# Shaping an antibody interface against a DUF3263 protein

The target is a DUF3263 domain-containing protein from Microbacteriaceae, possibly just one domain of it. The site is mostly helical, combining an arginine-rich stretch, a patch of leucine and tyrosine, and a histidine-bearing loop.

Target sequence: MHVAQPSAKAAHDDLTELEAALLEFEELHPAHSLAKADALRDRFGMSPARYYQTLGILIESSAALRAHPLLVGRLRRTRDERRLRRRGDGSRATQ

The binder is an antibody Fv, starting from: VH: DVQLVESGGGLVQPGGSRKLSCAASGFTFSSYEMHWVRQAPEKGLEWVAYISSDGSQKYYADTVKGRFTISRDNPKNTLFLQMTSLRSEDTAMYYCAREMEGGLGLTGIFDVWGAGTTVTVSS VL: DIQLTQSPASLAVSLGQRVTISCRASESLTLSGWSSLQWYQQKPGQPPKLLIYAASILQSGVPARFSGSGSGTDFSLNIHPVEEDDIAMYFCQQSEKDPLTFGGGTKLEIK

Modelled complex:
Amino acid sequence: MHVAQPSAKAAHDDLTELEAALLEFEELHPAHSLAKADALRDRFGMSPARYYQTLGILIESSAALRAHPLLVGRLRRTRDERRLRRRGDGSRATQ
Amino acid sequence: DVQLVESGGGLVQPGGSRKLSCAASGFTFSSYEMHWVRQAPEKGLEWVAYISSDGSQKYYADTVKGRFTISRDNPKNTLFLQMTSLRSEDTAMYYCAREMEGGLGLTGIFDVWGAGTTVTVSS
Amino acid sequence: DIQLTQSPASLAVSLGQRVTISCRASESLTLSGWSSLQWYQQKPGQPPKLLIYAASILQSGVPARFSGSGSGTDFSLNIHPVEEDDIAMYFCQQSEKDPLTFGGGTKLEIK
Repeated sequence: MHVAQPSAKAAHDDLTELEAALLEFEELHPAHSLAKADALRDRFGMSPARYYQTLGILIESSAALRAHPLLVGRLRRTRDERRLRRRGDGSRATQ
Repeated sequence: DVQLVESGGGLVQPGGSRKLSCAASGFTFSSYEMHWVRQAPEKGLEWVAYISSDGSQKYYADTVKGRFTISRDNPKNTLFLQMTSLRSEDTAMYYCAREMEGGLGLTGIFDVWGAGTTVTVSS
Repeated sequence: DIQLTQSPASLAVSLGQRVTISCRASESLTLSGWSSLQWYQQKPGQPPKLLIYAASILQSGVPARFSGSGSGTDFSLNIHPVEEDDIAMYFCQQSEKDPLTFGGGTKLEIK
């Protein structure tokens, strides 16, 4: 996974201003759409690709969970459900 | 300068074996899940095999399960496909492909492909 | 296994026109508003190149004249305006459920 935003330090106990703004934006605009893509460009200078990759990393942080517990919880459950649905029945092989 | 380069293809008799290699460069190979995908004129594109970034999980298409083994050598930035009991229907261009996660659990997106190597199984 | 049916199998259009390529899935590819459907372009003698993922998210570096839409089982790739560089095969691919599967492809030619 390519991360689009470098952090200045390894300390990740608090959200950056951008990270907090992205979580707030996701609260208000949960569904993807052309309008959301335009808003991401206009407000953040972000492509949707960069935004969703950034968001996927961001929801792993404990700071994001503390600040947006319902949103982060929902996004993690949706991510986990999608991963489970992808996994095959009998086509899987472990070596 | 992200690049995947396959090698090891060629002509092989039915029932034979062949090991394909894929050399990765320009990115942190050990951080990516990898796949083999093949393409034959009659069958189009067919997913073949998957391997997790650390190599601990592997999945195969039913058409190759039991005959093909995917593996990786992360220190050498190399992906492999060991093929055995080859059949004429395995004749194809074989691509290695890097999986991108699209965020929020969207997986199975192939953002980088090699140029491919051809395996021809002739009777 | 999820089958993907593309239409048309081939088409020829004039430069500057709009092209719409259809991909229909045998099962829904949409979960919680997100669709696990990709589009690839493959030029002669080249590997596939990712254009769109999640039905509508444009990959970095892909021109804005490509767009994707749809949900559930019905998806479309749109190209407008068509340029000469767009001569290629186009494939949809689902990543909702293993095994990952591809559509049969659509050949685009310029008149």

All structures and outcomes here are computed predictions, and real binding may differ. Numbering is sequential along each chain. Binder residues are marked heavy or light, and all others belong to the target. Each design is compared with the parent sequence, the best found up to that point.

## The loops facing the arginine-rich helix

The first design combines heavy serine 56 to leucine, heavy glycine 103 to methionine, light tryptophan 34 to tyrosine and light lysine 97 to tyrosine, and is predicted to bind worse. Light Tyr34 gains hydrogen bonds to Glu26 and Lys36, and heavy Met103 rests against Tyr52 and Gln53. However, heavy Glu99 and Glu101 lose their salt bridges to Arg86 and Arg83, which may contribute to the decline.

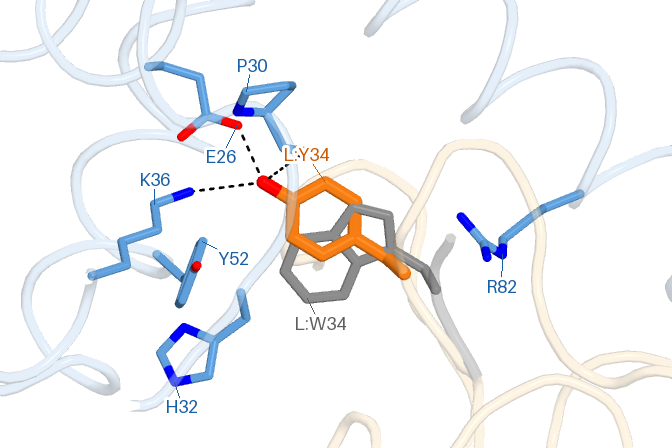
Light tryptophan 34 to tyrosine near Glu26, Pro30, Lys36 and Tyr52, with the old side chain gray, the new one orange and the target's residues blue. Each close-up shows one of several predicted models, with close polar atoms joined by dashes; some don't hold up in repeat predictions, and the text doesn't count them.

With light aspartate 98 to glutamate, predicted binding is improved. This CDR3 residue keeps its salt bridge and backbone hydrogen bond to Arg86 and now also pairs with Arg87. The extra methylene probably lets the acid reach both arginines. This design becomes the parent sequence.

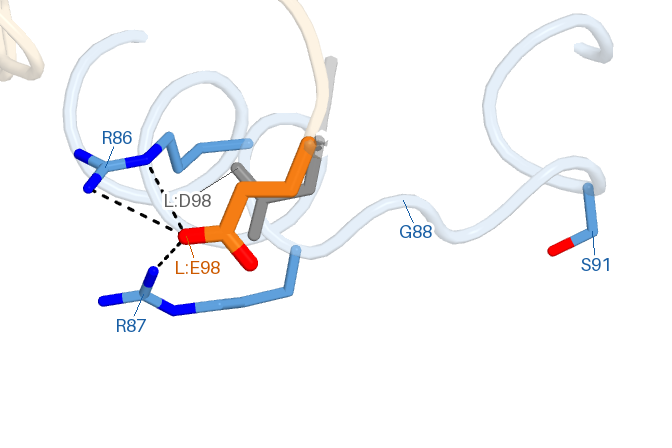
Light aspartate 98 to glutamate beside Arg86 and Arg87.

Heavy glutamate 101 to aspartate is predicted to bind better and is carried forward. The shorter CDR3 side chain gives up the salt bridge to Arg83, while its backbone still bonds to Gln53. The contacts do not explain the gain.

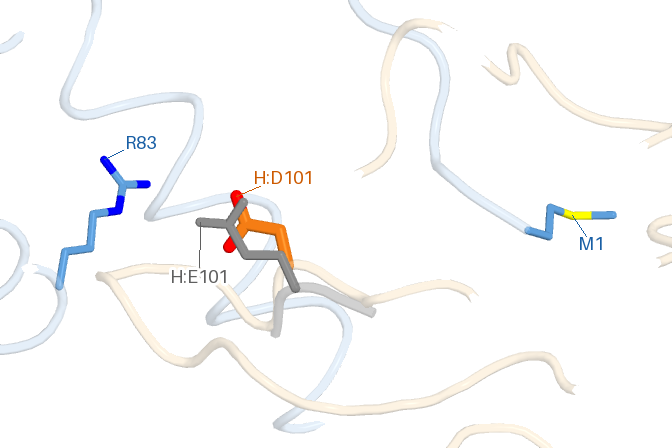
Heavy glutamate 101 to aspartate, with Met1 and Arg83.

Light leucine 31 to methionine leaves predicted binding essentially unchanged, so leucine stays. Both CDR1 side chains lie against Glu81, Arg82 and Arg85, whose aliphatic stems seem to accept either hydrophobic shape.

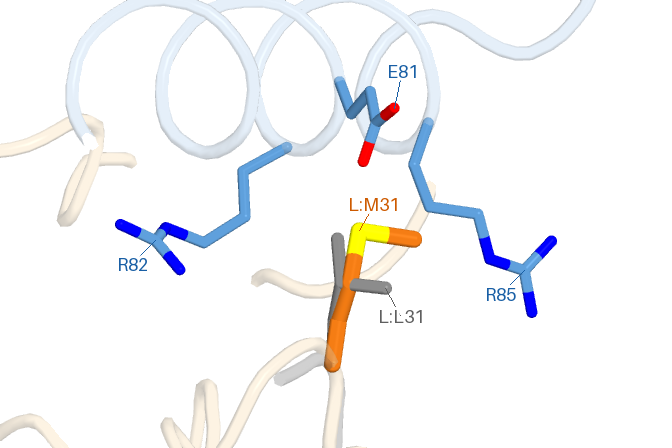
Light leucine 31 to methionine beside Glu81, Arg82 and Arg85.

Together, heavy leucine 106 to tyrosine, light tryptophan 34 to leucine, light glutamate 96 to tyrosine and light glutamate 98 to glutamine greatly reduce predicted binding. The complex cannot be modelled reliably. Removing the acids that paired with Arg85, Arg86, Arg87 and Arg92 is a plausible cause, though neither replacement is isolated.

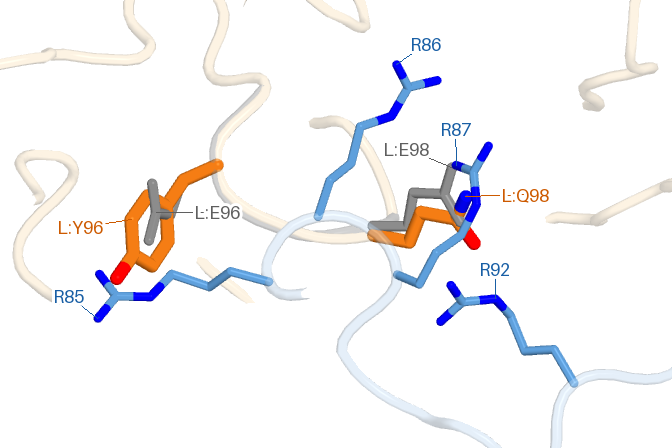
Light glutamate 98 to glutamine and glutamate 96 to tyrosine, overlaid on the parent's pose near Arg85, Arg86 and Arg87.

## The heavy CDR3 tip and light CDR1

Heavy leucine 104 to proline is predicted to bind much worse. Leucine reaches Leu55, Gly56 and Ile59, and its backbone hydrogen-bonds to Arg82. Proline touches Leu55 and Leu75 but loses that bond. Its short, rigid ring probably fills the patch poorly and constrains the loop.

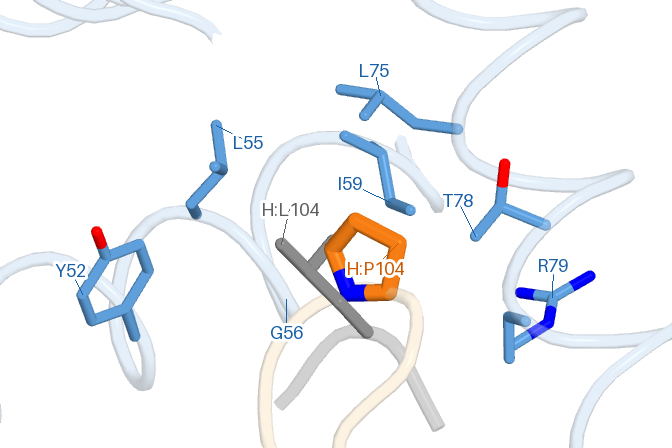
Heavy leucine 104 to proline among Leu55, Gly56, Ile59 and Leu75.

The design with heavy methionine 100 to valine, light glycine 33 to serine, light tryptophan 34 to leucine and light tyrosine 53 to isoleucine is predicted to bind better. Light Ser33 newly touches Ala31 and hydrogen-bonds to the His32 backbone. Light Leu34 keeps His32 and Tyr52 but releases Arg82, while heavy Val100 and light Ile53 make no lasting contact. Heavy Leu104 now meets Tyr52, Leu55 and Leu75, and heavy Gly102 bonds to the Gln53 backbone. Credit cannot be divided, and all four replacements enter the parent sequence.

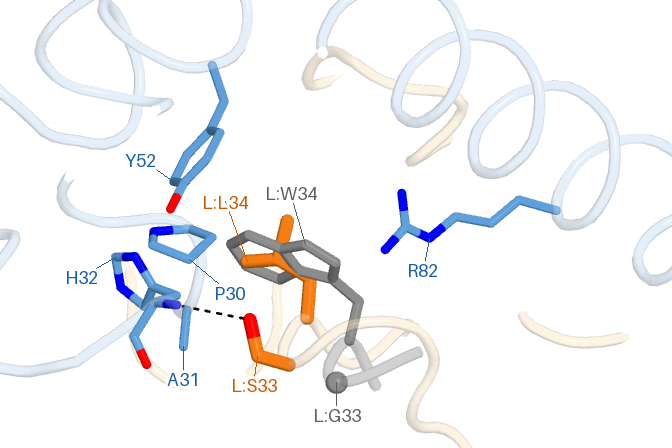
Light tryptophan 34 to leucine and glycine 33 to serine near Ala31, His32 and Tyr52.

Heavy glycine 105 to tryptophan sharply reduces predicted binding. Where glycine only grazes Arg79 and Arg82, the indole presses against Leu75, Thr78 and Arg82. Yet heavy Gly102 and Leu104 lose their backbone hydrogen bonds, suggesting that the bulk displaces the loop.

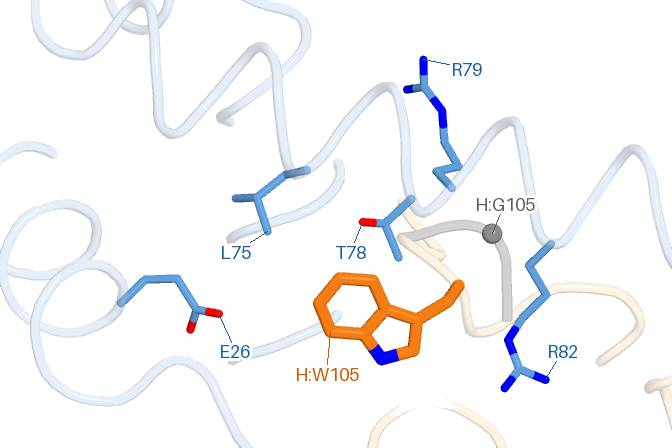
Heavy glycine 105 to tryptophan beside Leu75, Thr78 and Arg82.

## Light CDR2 and the two CDR3 loops

After light leucine 58 to isoleucine, predicted binding is about the same, and the replacement is not kept. Either side chain only brushes Ala49, so its branching probably matters little.

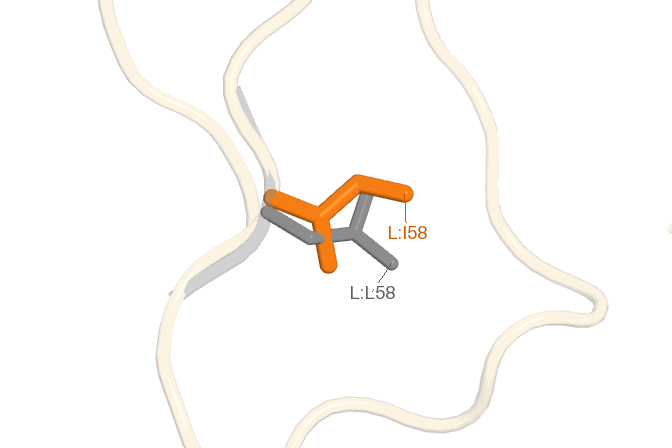
Light leucine 58 to isoleucine, with no target residue close enough to draw.

Combining heavy aspartate 101 to glutamate, light serine 33 to arginine, light isoleucine 57 to asparagine and light leucine 100 to phenylalanine is predicted to bind far worse. The binder shifts, and light Phe100 meets Ala49 where leucine met Arg86. Light Asn57 loses isoleucine's contacts with His32, Pro48, Ala49 and Tyr52, a largely nonpolar surface that may suit an amide poorly.

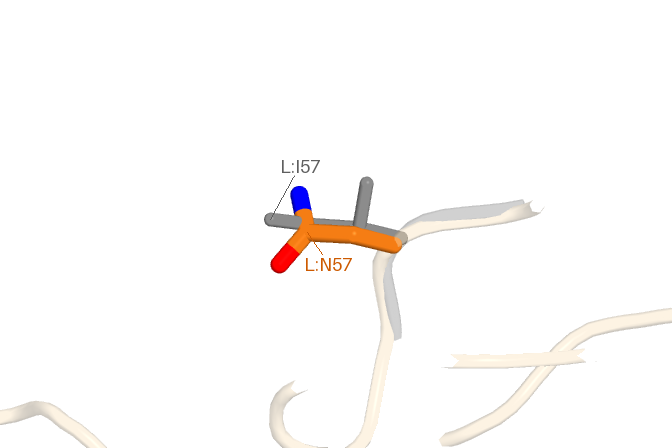
Light isoleucine 57 to asparagine, with the parent overlaid on the new pose and no target residue near enough to draw.

Heavy glycine 103 to aspartate, heavy leucine 106 to tryptophan, light glutamate 98 to aspartate and light proline 99 to phenylalanine together lower predicted binding greatly. The antibody docks differently: heavy Trp106 meets His32, Pro48 and Tyr52 instead of Arg82, and light Asp98 pairs with Arg41. Heavy Asp103 bridges to Arg83 and Arg86, but these new pairs apparently cannot compensate.

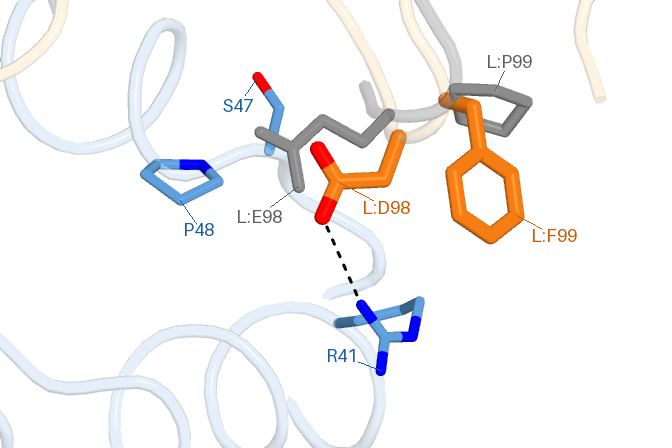
Light glutamate 98 to aspartate and proline 99 to phenylalanine near Arg41, Ser47 and Pro48, with the parent overlaid on the new pose.

## Heavy CDR2 and the central loops

With heavy tyrosine 50 to arginine, heavy lysine 58 to arginine, light serine 33 to glutamate and light serine 56 to asparagine, predicted binding is reduced. Heavy Tyr50 lay against Arg87 and hydrogen-bonded to it, whereas arginine puts a positive charge beside Arg86 and Arg87, making repulsion likely. Light Glu98 also loses Arg87, and light Glu33 lacks serine's bond to His32.

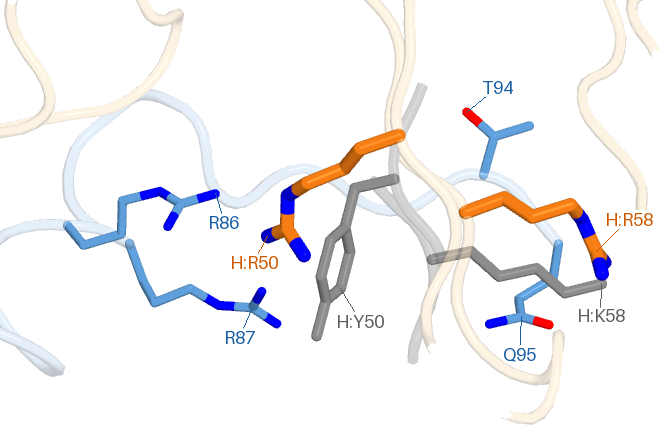
Heavy tyrosine 50 to arginine and lysine 58 to arginine, with Arg86, Arg87 and Thr94.

A design carrying heavy glycine 103 to arginine, heavy leucine 104 to serine, heavy glycine 105 to alanine and light serine 33 to arginine is predicted to bind much worse. No dependable binding geometry emerges. Losing the leucine that meets Tyr52, Leu55 and Leu75 may matter, as may stiffening its flanking positions.

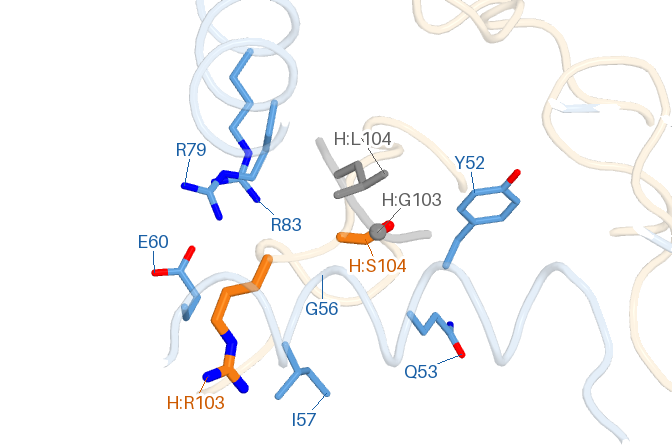
Heavy leucine 104 to serine and glycine 103 to arginine near Tyr52, Gln53 and Gly56.

Predicted binding also falls steeply with heavy tyrosine 59 to lysine, heavy glycine 103 to histidine, light serine 33 to tyrosine and light glutamate 96 to proline. The binder's placement is uncertain. The replacements remove a ring lying against Arg87 and the acid paired with Arg85, and may crowd Tyr52 and His32.

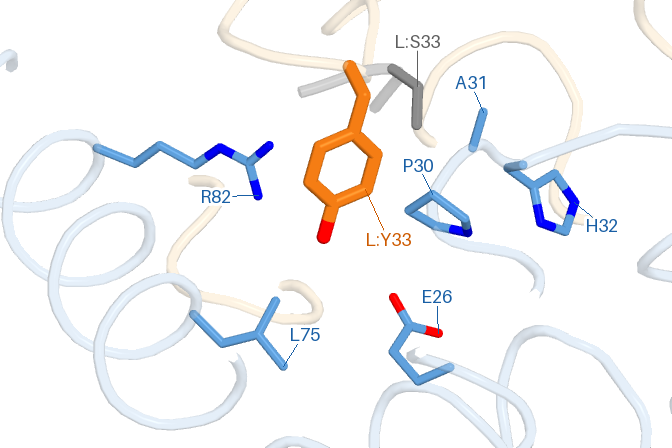
Light serine 33 to tyrosine near Pro30, Ala31 and His32.

## The light loops and their heavy neighbors

Light serine 95 to leucine is predicted to bind far worse. Serine hardly reaches Arg86, but with leucine the antibody adopts another orientation, placing this residue by Ser47 and Ala49. A small side chain may be needed to preserve the shape of light CDR3.

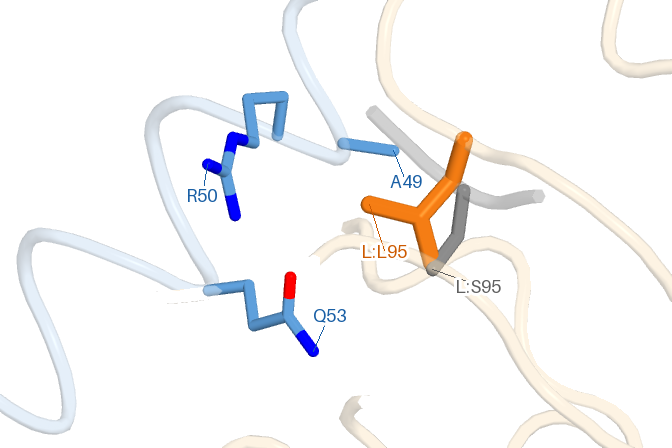
Light serine 95 to leucine near Ala49, Arg50 and Gln53, with the parent overlaid on the new pose.

Light isoleucine 57 to leucine makes no appreciable difference to predicted binding, so isoleucine remains. Both cover His32, Pro48, Ala49 and Tyr52, suggesting that hydrophobic bulk matters more than branching.

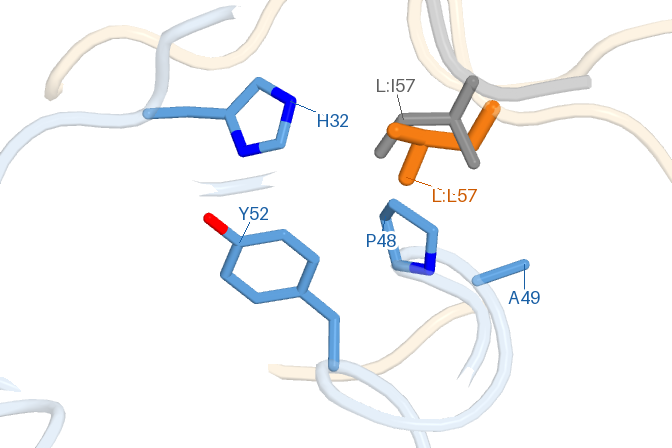
Light isoleucine 57 to leucine against His32, Pro48, Ala49 and Tyr52.

Heavy serine 56 to isoleucine, heavy glutamate 99 to aspartate, heavy glycine 103 to lysine and light leucine 34 to valine jointly bring a large drop in predicted binding. Without a trustworthy structure, the cause is unclear. The shorter acid might miss Arg86, and lysine might crowd Tyr52 and Gln53.

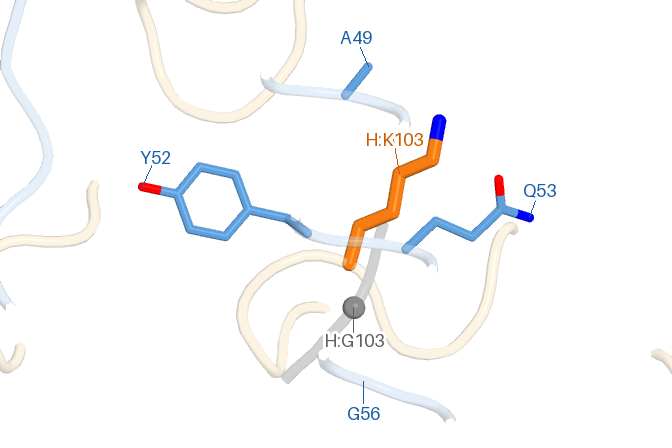
Heavy glycine 103 to lysine near Tyr52, Gln53 and Gly56.

The combination of heavy tyrosine 59 to methionine, heavy leucine 106 to aspartate, light leucine 31 to arginine and light leucine 34 to tyrosine is predicted to bind much worse. The complex is too uncertain to read contacts from. Two leucines near Arg82 become charged, and light Arg31 could be repelled by Arg82 and Arg85.

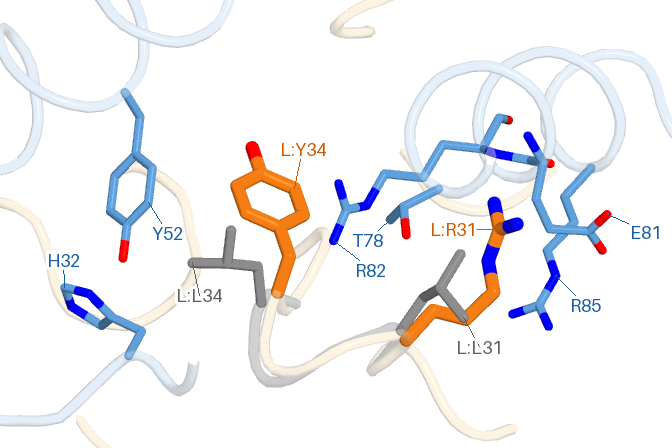
Light leucine 31 to arginine and leucine 34 to tyrosine, overlaid on the parent's pose near His32, Tyr52, Arg82 and Arg85.

## The whole interface

The best design overall carries heavy Val100 and Asp101 with light Ser33, Leu34, Ile53 and Glu98. It is predicted to bind far better than the start, with a confidently modelled interface.

Its sequence is: VH: DVQLVESGGGLVQPGGSRKLSCAASGFTFSSYEMHWVRQAPEKGLEWVAYISSDGSQKYYADTVKGRFTISRDNPKNTLFLQMTSLRSEDTAMYYCAREVDGGLGLTGIFDVWGAGTTVTVSS VL: DIQLTQSPASLAVSLGQRVTISCRASESLTLSSLSSLQWYQQKPGQPPKLLIIAASILQSGVPARFSGSGSGTDFSLNIHPVEEDDIAMYFCQQSEKEPLTFGGGTKLEIK

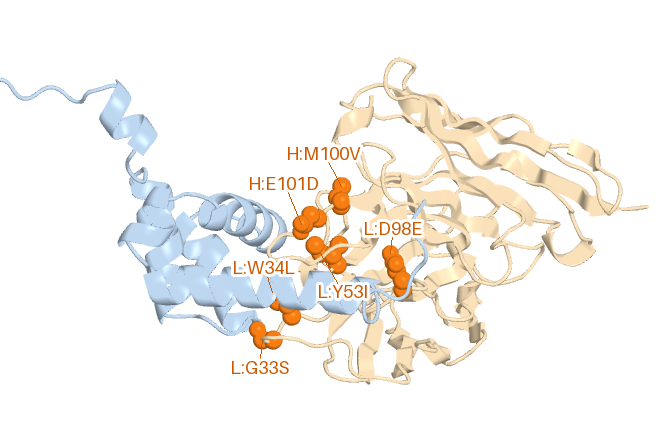
The final complex, with the target pale blue, the binder pale orange and side chains that differ from the start as orange spheres.

The predictions favor acids facing Arg85, Arg86 and Arg87: light Glu96, heavy Glu99 and especially light Glu98, where glutamate outperforms aspartate. Heavy Tyr50 and Tyr59 supply rings against Arg87, while heavy position 101 prefers aspartate to glutamate.

They also favor medium-sized hydrophobic side chains: heavy Leu104 at Tyr52, Leu55 and Leu75, heavy Leu106 at Arg82, leucine or methionine at light 31, and isoleucine or leucine at light 57. Light Ser33 and Leu34 meet the His32 loop, although their benefit is seen only within a group of replacements.

The clearest things to avoid are proline at heavy 104 and bulk at heavy 105 or light 95. Combined replacements also argue, less directly, for keeping heavy Gly103 and for keeping positive charge away from the target's arginines.